# An antibody Fv against the helix and loop surface of Bind_2731

The Fv covered a largely hydrophobic surface on Bind_2731, a UPF0434 protein from Alphaproteobacteria. A helix and neighboring loops supplied leucines, isoleucines and a methionine, with charged residues around the edges. All structures and effects described here were predicted by a model, and none was checked by experiment.

Target sequence: MGLMQTGQDRDRQDKDQQPGLDDDGGEPTRIDPRLLEILVCPLTKTTLEYDASRQELISRAAKLAYPIRDGIPIMLPEEARPLED

Starting Fv, numbered sequentially along each chain: VH: QVQLVQSGAEVKKPGSSVKVSCKASGGTSDYYIISWVRQAPGQGLEWMGGILPITDKTNYAQKFQGRVTITADESTSTAYMELSSLRSEDTAVYYCARTDLLSPTGEAMDVWGQGTMVTVSS VL: QSVLTQPPSVSGAPGQRVTISCTGGNSNSGRRNRVHWYQQLPGAAPKLLIYGNNKRPSGVPDRFSGSQSGTSASLAITGLQADDEADYYCQSVKNNYLNAFFGGGTQLTVL

The two are predicted to dock like this:
């Protein structure tokens, strides 16, 4: 029952508690390697670095980290975390 | 420039299944979603589920979980939606729609198929 | 499935301005999700009208505009024409691209 990630509550209380997808209990969702082959930074067209622990695709040239949500890279700059470096 | 062409209308008996196809032609980004959206007569749009073809990742609206299966065949640029255990309430037009995940349109469904009428009657 | 609320109908005379509201669509954390709008002419498939709250695809005239304020998004149509008579839907996503939901739709009648 409930959603997969503790950081995001799956409300709906009677809830999204389906056996169709077992609760993964906080294990990071693994990104499909084919996505890493085809994706580049949408702003700079440069390669991305995969940060598995943060679940991010990092554009050093744009100084942005694009989030990966449930194994799906969100390639919108307005959703990206600015890099402090 | 992308076009989505769906399979033709179907008439089905209660308890059977239907499988609707959605073929993409034109531009060919590899990072897109195909969603399935239905509309019963006189009713609004209802999202059923979607697929990210490059990974085969799917998600289904809770209402349809267990009855709907969405698949894709990248070699033919075709997505499929199969709905089982059909009831008269499933009589609707079924649309496929594409979201180009690299386009400025972002999360929006910017290309729609023409729709497929599925009629469930005894 | 929908958490977006729209009025069931609105009406206006030719040349007037109408607005259609779309309330809800906030994330569970209270963040506002982006809202997209679709026009469905009678007998036709839906067509993307506004994306990202307020942006127009190529070919959509500037008399269609979108906005977002507080808990509500809004579609405005100025210079109302008979051909604007259609159903209008707002749409958003939850968390990621594979979790979309629509408002209940608004029937626009041009008087």
């Amino acid at each position: 029952m409930g959603l997969m990630q503790t950081g995001q509550d799956r409300d709906r209380q009677d809830k999204d508690q389906q056996p169709g997808l077992d609760d993964d209990g906080g294990e990071p969702t693994r990104i499909d390697p084919r996505l890493l082959e085809i994706l580049v930074c949408p702003l700079t067209k440069t390669t991305l670095e995969y940060d598995a622990s943060r679940q991010e695709l990092i554009s050093r040239a744009a100084k942005l980290a694009y989030p990966i949500r449930d194994g799906i890279p969100i390639m919108l700059p307005e959703e990206a975390r600015p890099l402090e470096d | 420039q992308v076009q989505l062409v769906q399979s033709g209308a179907e008439v089905k008996k209660p308890g059977s299944s239907v499988k609707v196809s959605c073929k993409a032609s034109g531009g060919t980004s590899d990072y897109y979603i195909i969603s399935w959206v239905r509309q019963a007569p006189g009713q609004g749009l209802e999202w059923m589920g979607g697929i990210l073809p490059i990974t085969d990742k799917t998600n289904y609206a809770q209402k349809f979980q267990g009855r709907v299966t969405i698949t894709a065949d990248e070699s033919t640029s075709t997505a499929y939606m199969e709905l089982s255990s059909l009831r008269s309430e499933d009589t609707a037009v079924y649309y496929c729609a594409r979201t180009d995940l690299l386009s400025p349109t972002g999360e929006a469904m910017d290309v729609w198929g023409q729709g497929t009428m599925v009629t469930v009657s005894s | 499935q929908s958490v977006l609320t729209q009025p069931p109908s609105v009406s206006g005379a030719p040349g007037q301005r109408v607005t259609i509201s779309c309330t809800g669509g906030n994330s569970n954390s209270g963040r506002r999700n982006r809202v997209h709008w679709y026009q469905q002419l009678p007998g036709a498939a839906p067509k993307l009208l506004i994306y990202g709250n307020n942006k127009r695809p190529s070919g959509v005239p500037d008399r269609f505009s979108g906005s977002q304020s507080g808990t509500s998004a809004s579609l405005a149509i100025t210079g109302l024409q008979a051909d604007d008579e259609a159903d209008y839907y707002c749409q958003s996503v939850k968390n990621n691209y594979l979790n979309a939901f629509f408002g209940g739709g608004t029937q626009l009648t041009v008087l």

Antibody residues are marked heavy or light, and unmarked residues belong to the target. At the start, heavy Y31, heavy I54 and heavy T55 covered the region from D32 to L39, while heavy L102 lay against L39 and M75. Heavy K57 and CDR-L3 met the loop from R69 to I74. Salt bridges joined heavy E74 to target R34 and light R34 to target E79.

Each variant was made from and compared with the best design so far, called the reference. Its mutations were carried forward only if it improved on that reference.

## Heavy L102T + light R34F

This pair was predicted to be damaging and was dropped. The smaller, polar threonine lost the leucine's contacts with L39 and M75, the phenylalanine could not keep the salt bridge to E79, and the Fv shifted. Either loss could have been responsible.

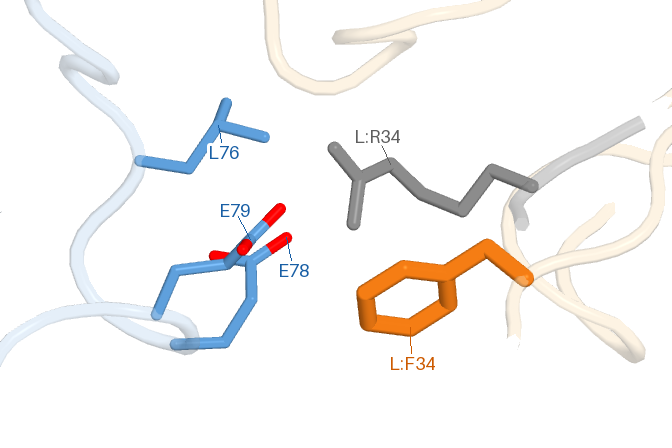
Light R34F near target L76, E78 and E79, with the old side chain gray, the new one orange and target residues blue. These views use one predicted model apiece and draw its polar contacts as dashes; the text counts only contacts that most of the models share.

## Light N96T

The mutation was predicted to be tolerated, with no gain. Threonine rested against D70 where asparagine had formed a hydrogen bond, and light R31 came near the similarly charged R69. That hydrogen bond appeared dispensable in this setting.

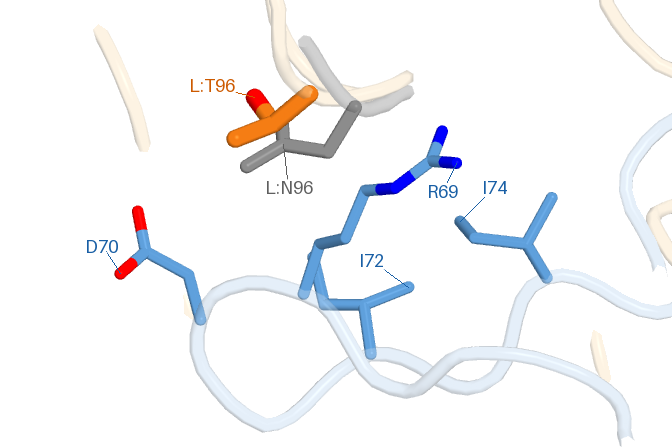
Light N96T beside target R69, D70, I72 and I74.

## Heavy K57R

Arginine was computed to be neutral, so lysine stayed. It preserved the hydrogen bond to the D70 backbone and the contacts with D70 and I72, as another long, basic side chain might, and added a salt bridge to D70. The Fv shifted, with light R31 pairing with E79 but also approaching R69. The added salt bridges brought no net benefit.

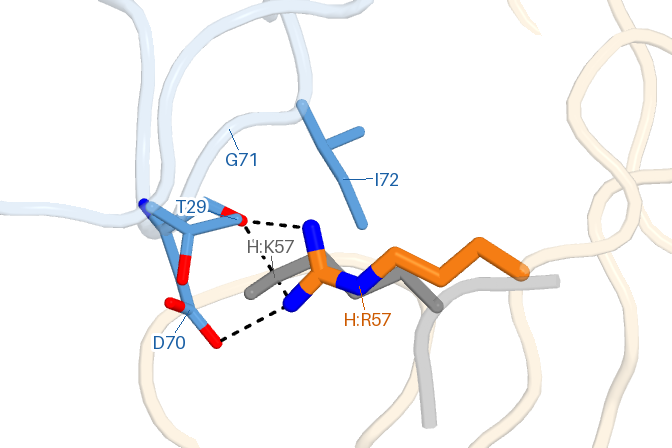
Heavy K57R with target D70, G71 and I72.

## Heavy Y31F + heavy I54R

Together these mutations were computed to be unfavorable. The tyrosine had touched L35, L39 and P73 and hydrogen-bonded to the P73 backbone; in the shifted complex, phenylalanine met L39, P42 and M75. The isoleucine had covered target R34, L35 and I38, its backbone hydrogen-bonding to the first, whereas arginine only grazed P42 and K45. A charge may have suited that hydrophobic helix face poorly, although neither mutation was isolated.

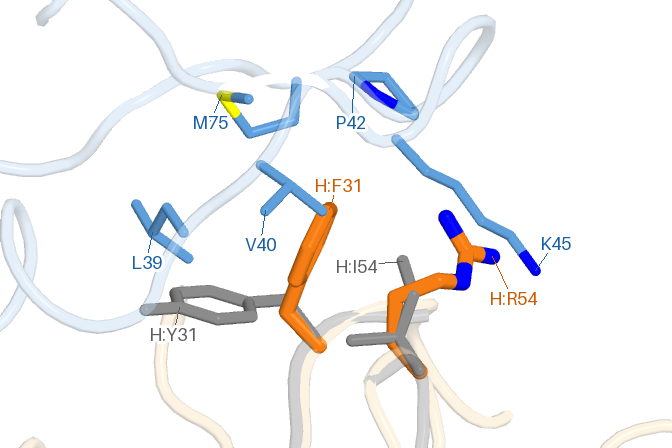
Heavy Y31F + heavy I54R near target L39, P42, K45 and M75, with the old binder superposed on the new pose.

## Light N99D + light A100Q

This pair was predicted to be advantageous and became the reference. Neither CDR-L3 position contacted the target consistently, before or after. Elsewhere, heavy E107 settled against L76 and light R32 gained a hydrogen bond to the E78 backbone. The effect was presumably indirect, perhaps through loop shape or charge, and could not be assigned to either mutation.

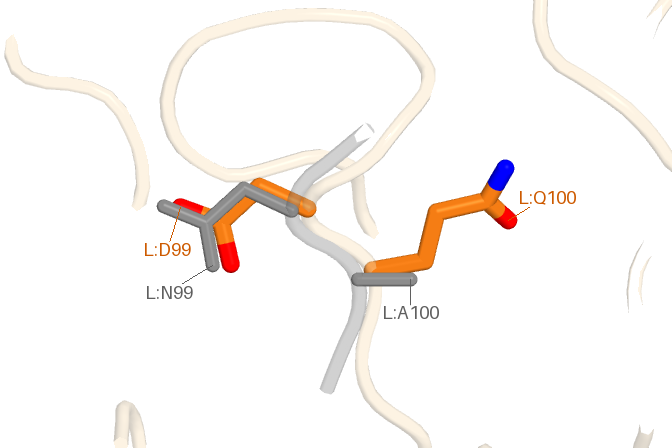
Light N99D + light A100Q, with no target residue near enough to be drawn.

## Light R32Q + light Y97D

The variant was predicted to be tolerated and was not kept. Glutamine retained the hydrogen bond to the E78 backbone and bonded to E79 through its own backbone. Aspartate only brushed I74, giving up the tyrosine's contacts with I72 and I74 and its hydrogen bond to the M75 backbone. Light N96 also lost its bond to D70. New contacts, light R31 against I74 and a salt bridge from light K55 to E78, may have compensated.

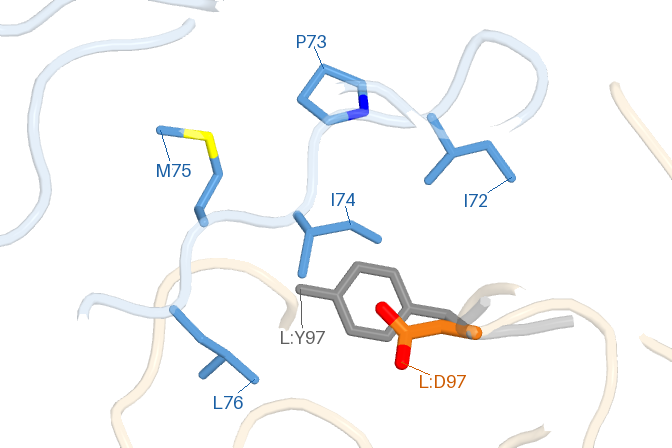
Light Y97D beside the target stretch from I72 to L76.

## Light Y97P

Proline was computed to be favorable, joining light N99D + light A100Q in the reference. It stayed against I72 and I74 but lacked the tyrosine's hydrogen bond to the M75 backbone, and light R32 lost its bond to E78. A compact nonpolar ring is a reasonable partner for isoleucines, yet the contacts alone did not explain the gain.

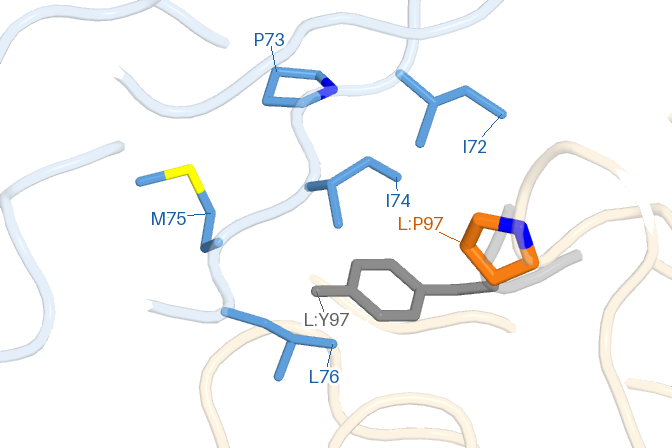
Light Y97P beside the target stretch from I72 to L76.

## Light N95H

Histidine made no appreciable difference to the prediction. It lay against R69, where asparagine had only skimmed R69 and D70. The Fv also moved, and heavy E74 lost its salt bridge to target R34, possibly offsetting the closer contact.

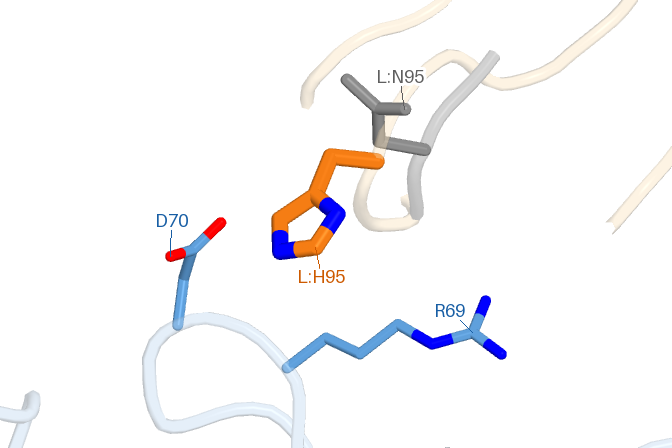
Light N95H next to target R69 and D70.

## Heavy T55V + light R34N

These mutations were predicted to be tolerated, leaving the reference unchanged. Valine, similar in shape to threonine, kept the contacts with D32 and L35, which suggested that the hydroxyl was unnecessary. Asparagine gave up the salt bridge to E79. Heavy I54 also loosened from target R34 and L35, and heavy E107 from L76, all without an evident net cost.

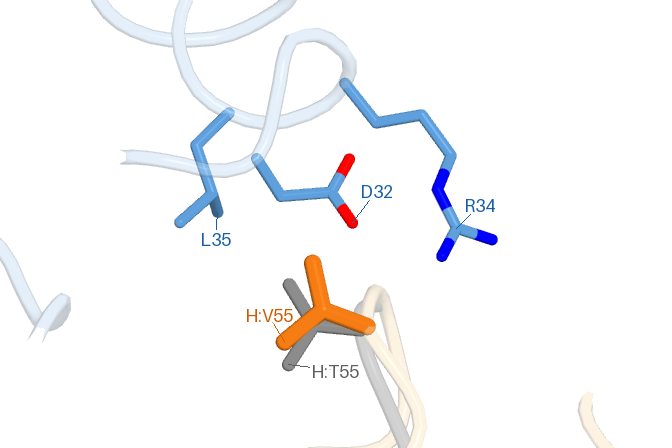
Heavy T55V with target D32, R34 and L35.

## Heavy Y31V + light R31N

The computed effect was neutral. Valine lost the tyrosine's contact and hydrogen bond with P73 but still covered L35 and L39 and reached I38. Asparagine removed both the attraction to E79 and the likely repulsion from R69. The Fv shifted, and light P97 left I72. Hydrophobic coverage at heavy position 31 seemed to matter more than the aromatic ring itself.

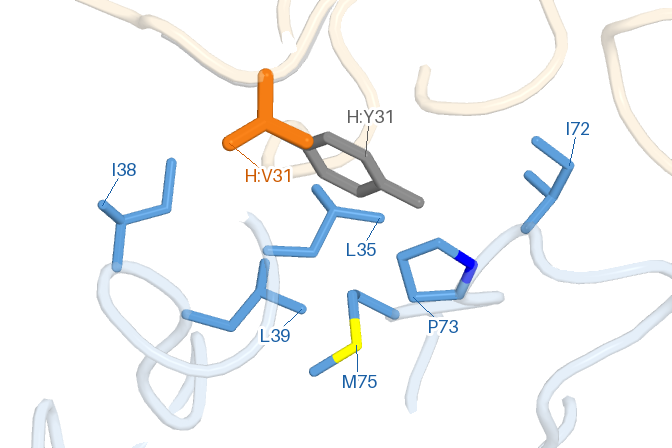
Heavy Y31V among target L35, I38, L39 and P73.

## Heavy L102I + light P97V

This combination was computed to be unfavorable. Isoleucine kept M75 but lost L39, while valine made only a glancing contact with I72 in place of proline's fit against I72 and I74. Light N96 gained a hydrogen bond to the R69 backbone, but contacts slipped between heavy I54 and L35, heavy E74 and target R34, and light R34 and E79. Both replacements were nonpolar, so shape was the likelier problem, at either site.

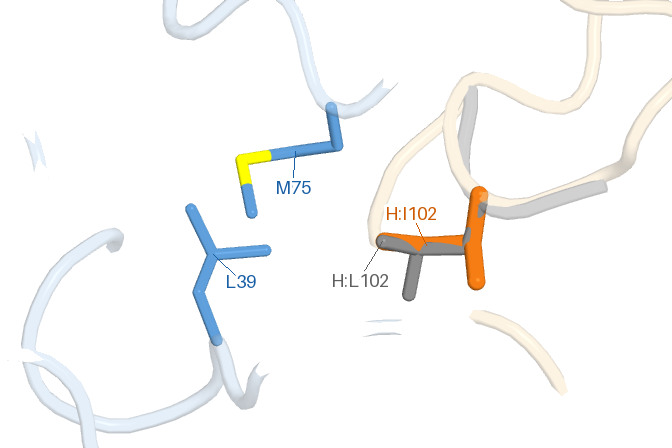
Heavy L102I with target L39 and M75.

## Light N96T + light P97G

The pair was predicted to be tolerated but offered no advance. Threonine stayed on I72 and exchanged the D70 hydrogen bond for contact with R69, while glycine lost the proline's contacts with I72 and I74. As the Fv shifted, light R31 reached I74, light R34 formed a salt bridge to E78, and heavy E107 left L76. The new CDR-L1 contacts may have made up for the missing ring.

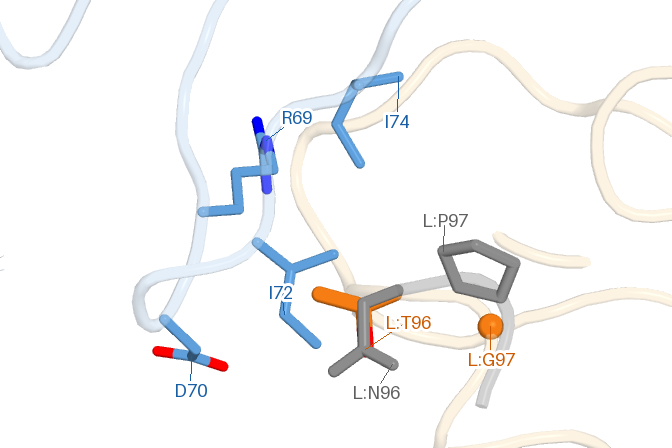
Light N96T + light P97G near target R69, D70, I72 and I74.

## Heavy D30E + heavy L52F

The variant was predicted to be damaging. The original residues had scarcely reached I38 and I72, respectively; glutamate now formed a salt bridge with target R34, and phenylalanine met L35 and I72. However, heavy I54 lost I38, heavy T55 lost L35, and heavy K57 moved from I72 to D70. The larger side chains may have made their contacts at the expense of better ones.

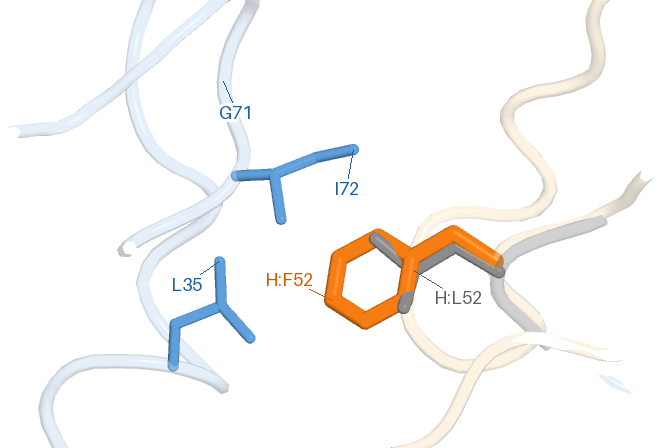
Heavy L52F near target L35, G71 and I72, with the old binder overlaid on the new pose.

## Heavy T55N + heavy K57V

These mutations were computed to be strongly unfavorable. The Fv adopted a different binding orientation, in which asparagine hydrogen-bonded to the I38 backbone instead of lying against D32 and L35. Valine had no lasting target contact, whereas lysine had reached I72. CDR-H2 had apparently lost its original footing across the helix and loop.

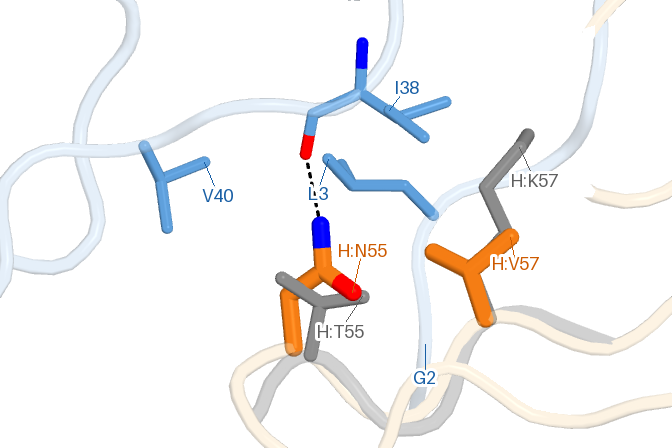
Heavy T55N + heavy K57V near target G2, L3, I38 and V40, with the old binder superposed on the new pose.

## Light R31W

Tryptophan was predicted to be tolerated, without benefit. It made no persistent contact, so the arginine's salt bridge to E79 and its proximity to R69 disappeared together, perhaps cancelling out. The salt bridge from heavy E74 to target R34 was also lost, suggesting that it was not essential.

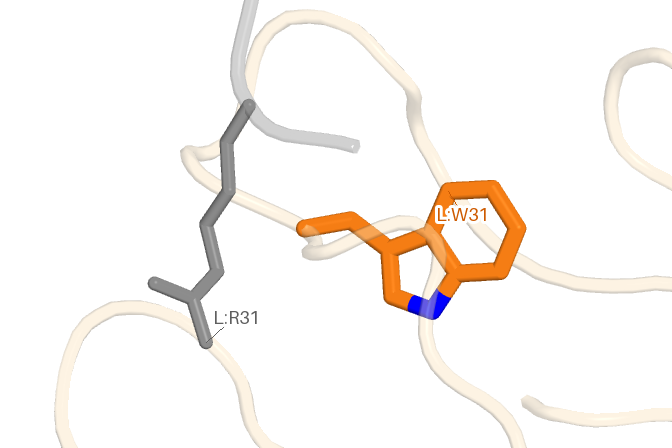
Light R31W with the old binder overlaid on the new pose and no target residue close enough to show.

## Light R31K + light N96W

This pair was predicted to be severely damaging. Lysine lost the arginine's pairing with E79, tryptophan lay across I72 and I74 without the asparagine's hydrogen bond to D70, and the Fv shifted. Both polar contacts had been lost harmlessly before, so the bulk of tryptophan was the likelier cause, though it was not examined alone.

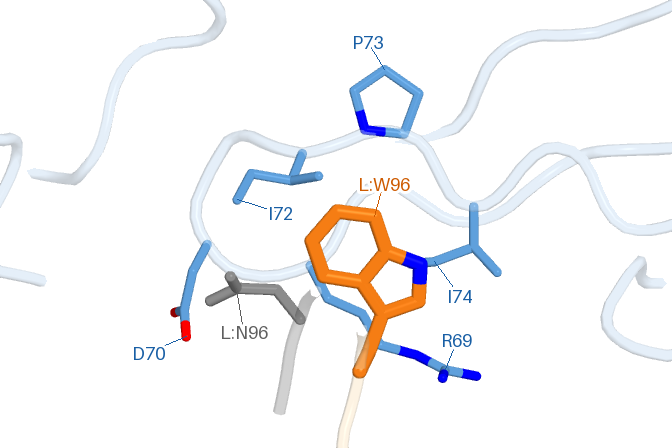
Light N96W beside target R69, D70, I72 and I74.

## Heavy K57V

On its own, this mutation was computed to be highly unfavorable. The lysine's contact with I72 vanished, valine found no stable partner, and the Fv again bound in a different orientation. Heavy K57V was thus sufficient for damage like that seen with heavy T55N + heavy K57V. Since arginine had been tolerated, the position probably needed length, positive charge or both.

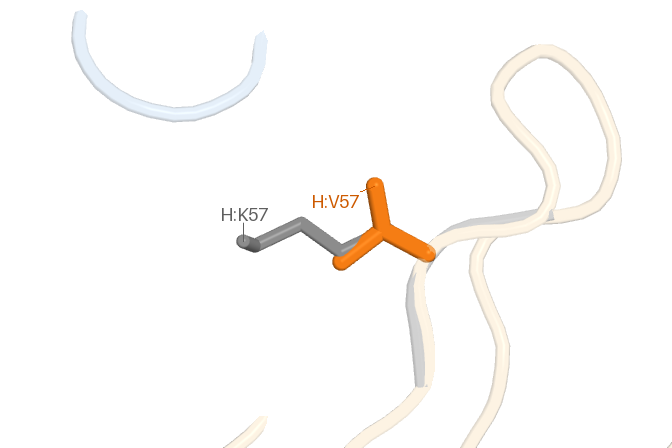
Heavy K57V with the old binder superposed on the new pose and no target residue within drawing range.

## Heavy T58W + light N95Y

The combination was predicted to be very damaging. Heavy position 58 had no consistent target contact with either side chain, while tyrosine lay against R69 and I74 where asparagine had only brushed R69 and D70. The Fv shifted, separating heavy K57 from I72 and heavy E107 from L76, and breaking the hydrogen bond from light N96 to D70. Either bulky residue could have disturbed its neighbors.

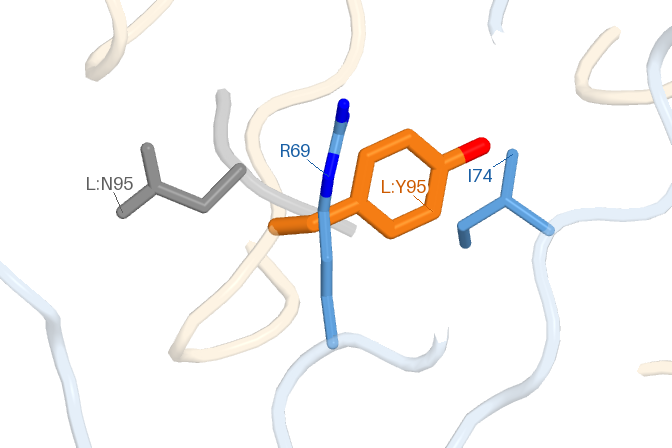
Light N95Y near target R69 and I74, with the old binder overlaid on the new pose.

## The final design: light Y97P + light N99D + light A100Q

The best design carried these CDR-L3 mutations and an unchanged heavy chain. It was computed to be far more favorable than the start, and its interface was modelled with confidence.

Final Fv: VH: QVQLVQSGAEVKKPGSSVKVSCKASGGTSDYYIISWVRQAPGQGLEWMGGILPITDKTNYAQKFQGRVTITADESTSTAYMELSSLRSEDTAVYYCARTDLLSPTGEAMDVWGQGTMVTVSS VL: QSVLTQPPSVSGAPGQRVTISCTGGNSNSGRRNRVHWYQQLPGAAPKLLIYGNNKRPSGVPDRFSGSQSGTSASLAITGLQADDEADYYCQSVKNNPLDQFFGGGTQLTVL

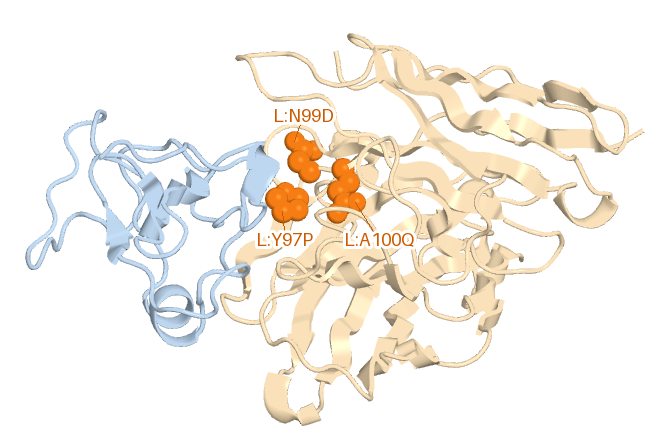
The final complex, with the target pale blue, the Fv pale orange and the side chains that differ from the start as orange spheres.

The predictions favored well-fitted nonpolar coverage of the target's hydrophobic surface. Heavy Y31, heavy I54 and heavy T55 covered L35, I38 and L39 between them, and variants with valine at heavy position 31 or 55 were tolerated. Heavy L102 spanned L39 and M75. Variants replacing it or heavy I54 fared worse, though each carried a second mutation. The clearest preference was for a long, basic side chain at heavy position 57, reaching I72 near the acidic D70.

On the light chain, the predictions favored light P97 against I72 and I74, flanked by light N96 and light L98 on I72, with light D99 and light Q100 together outside the contact surface. Individual salt bridges to target R34 and E79 appeared expendable. The changes to avoid were shortening heavy K57 to valine and, less certainly, placing a charge on the hydrophobic helix face or large aromatics at heavy positions 52 and 58 or light positions 95 and 96.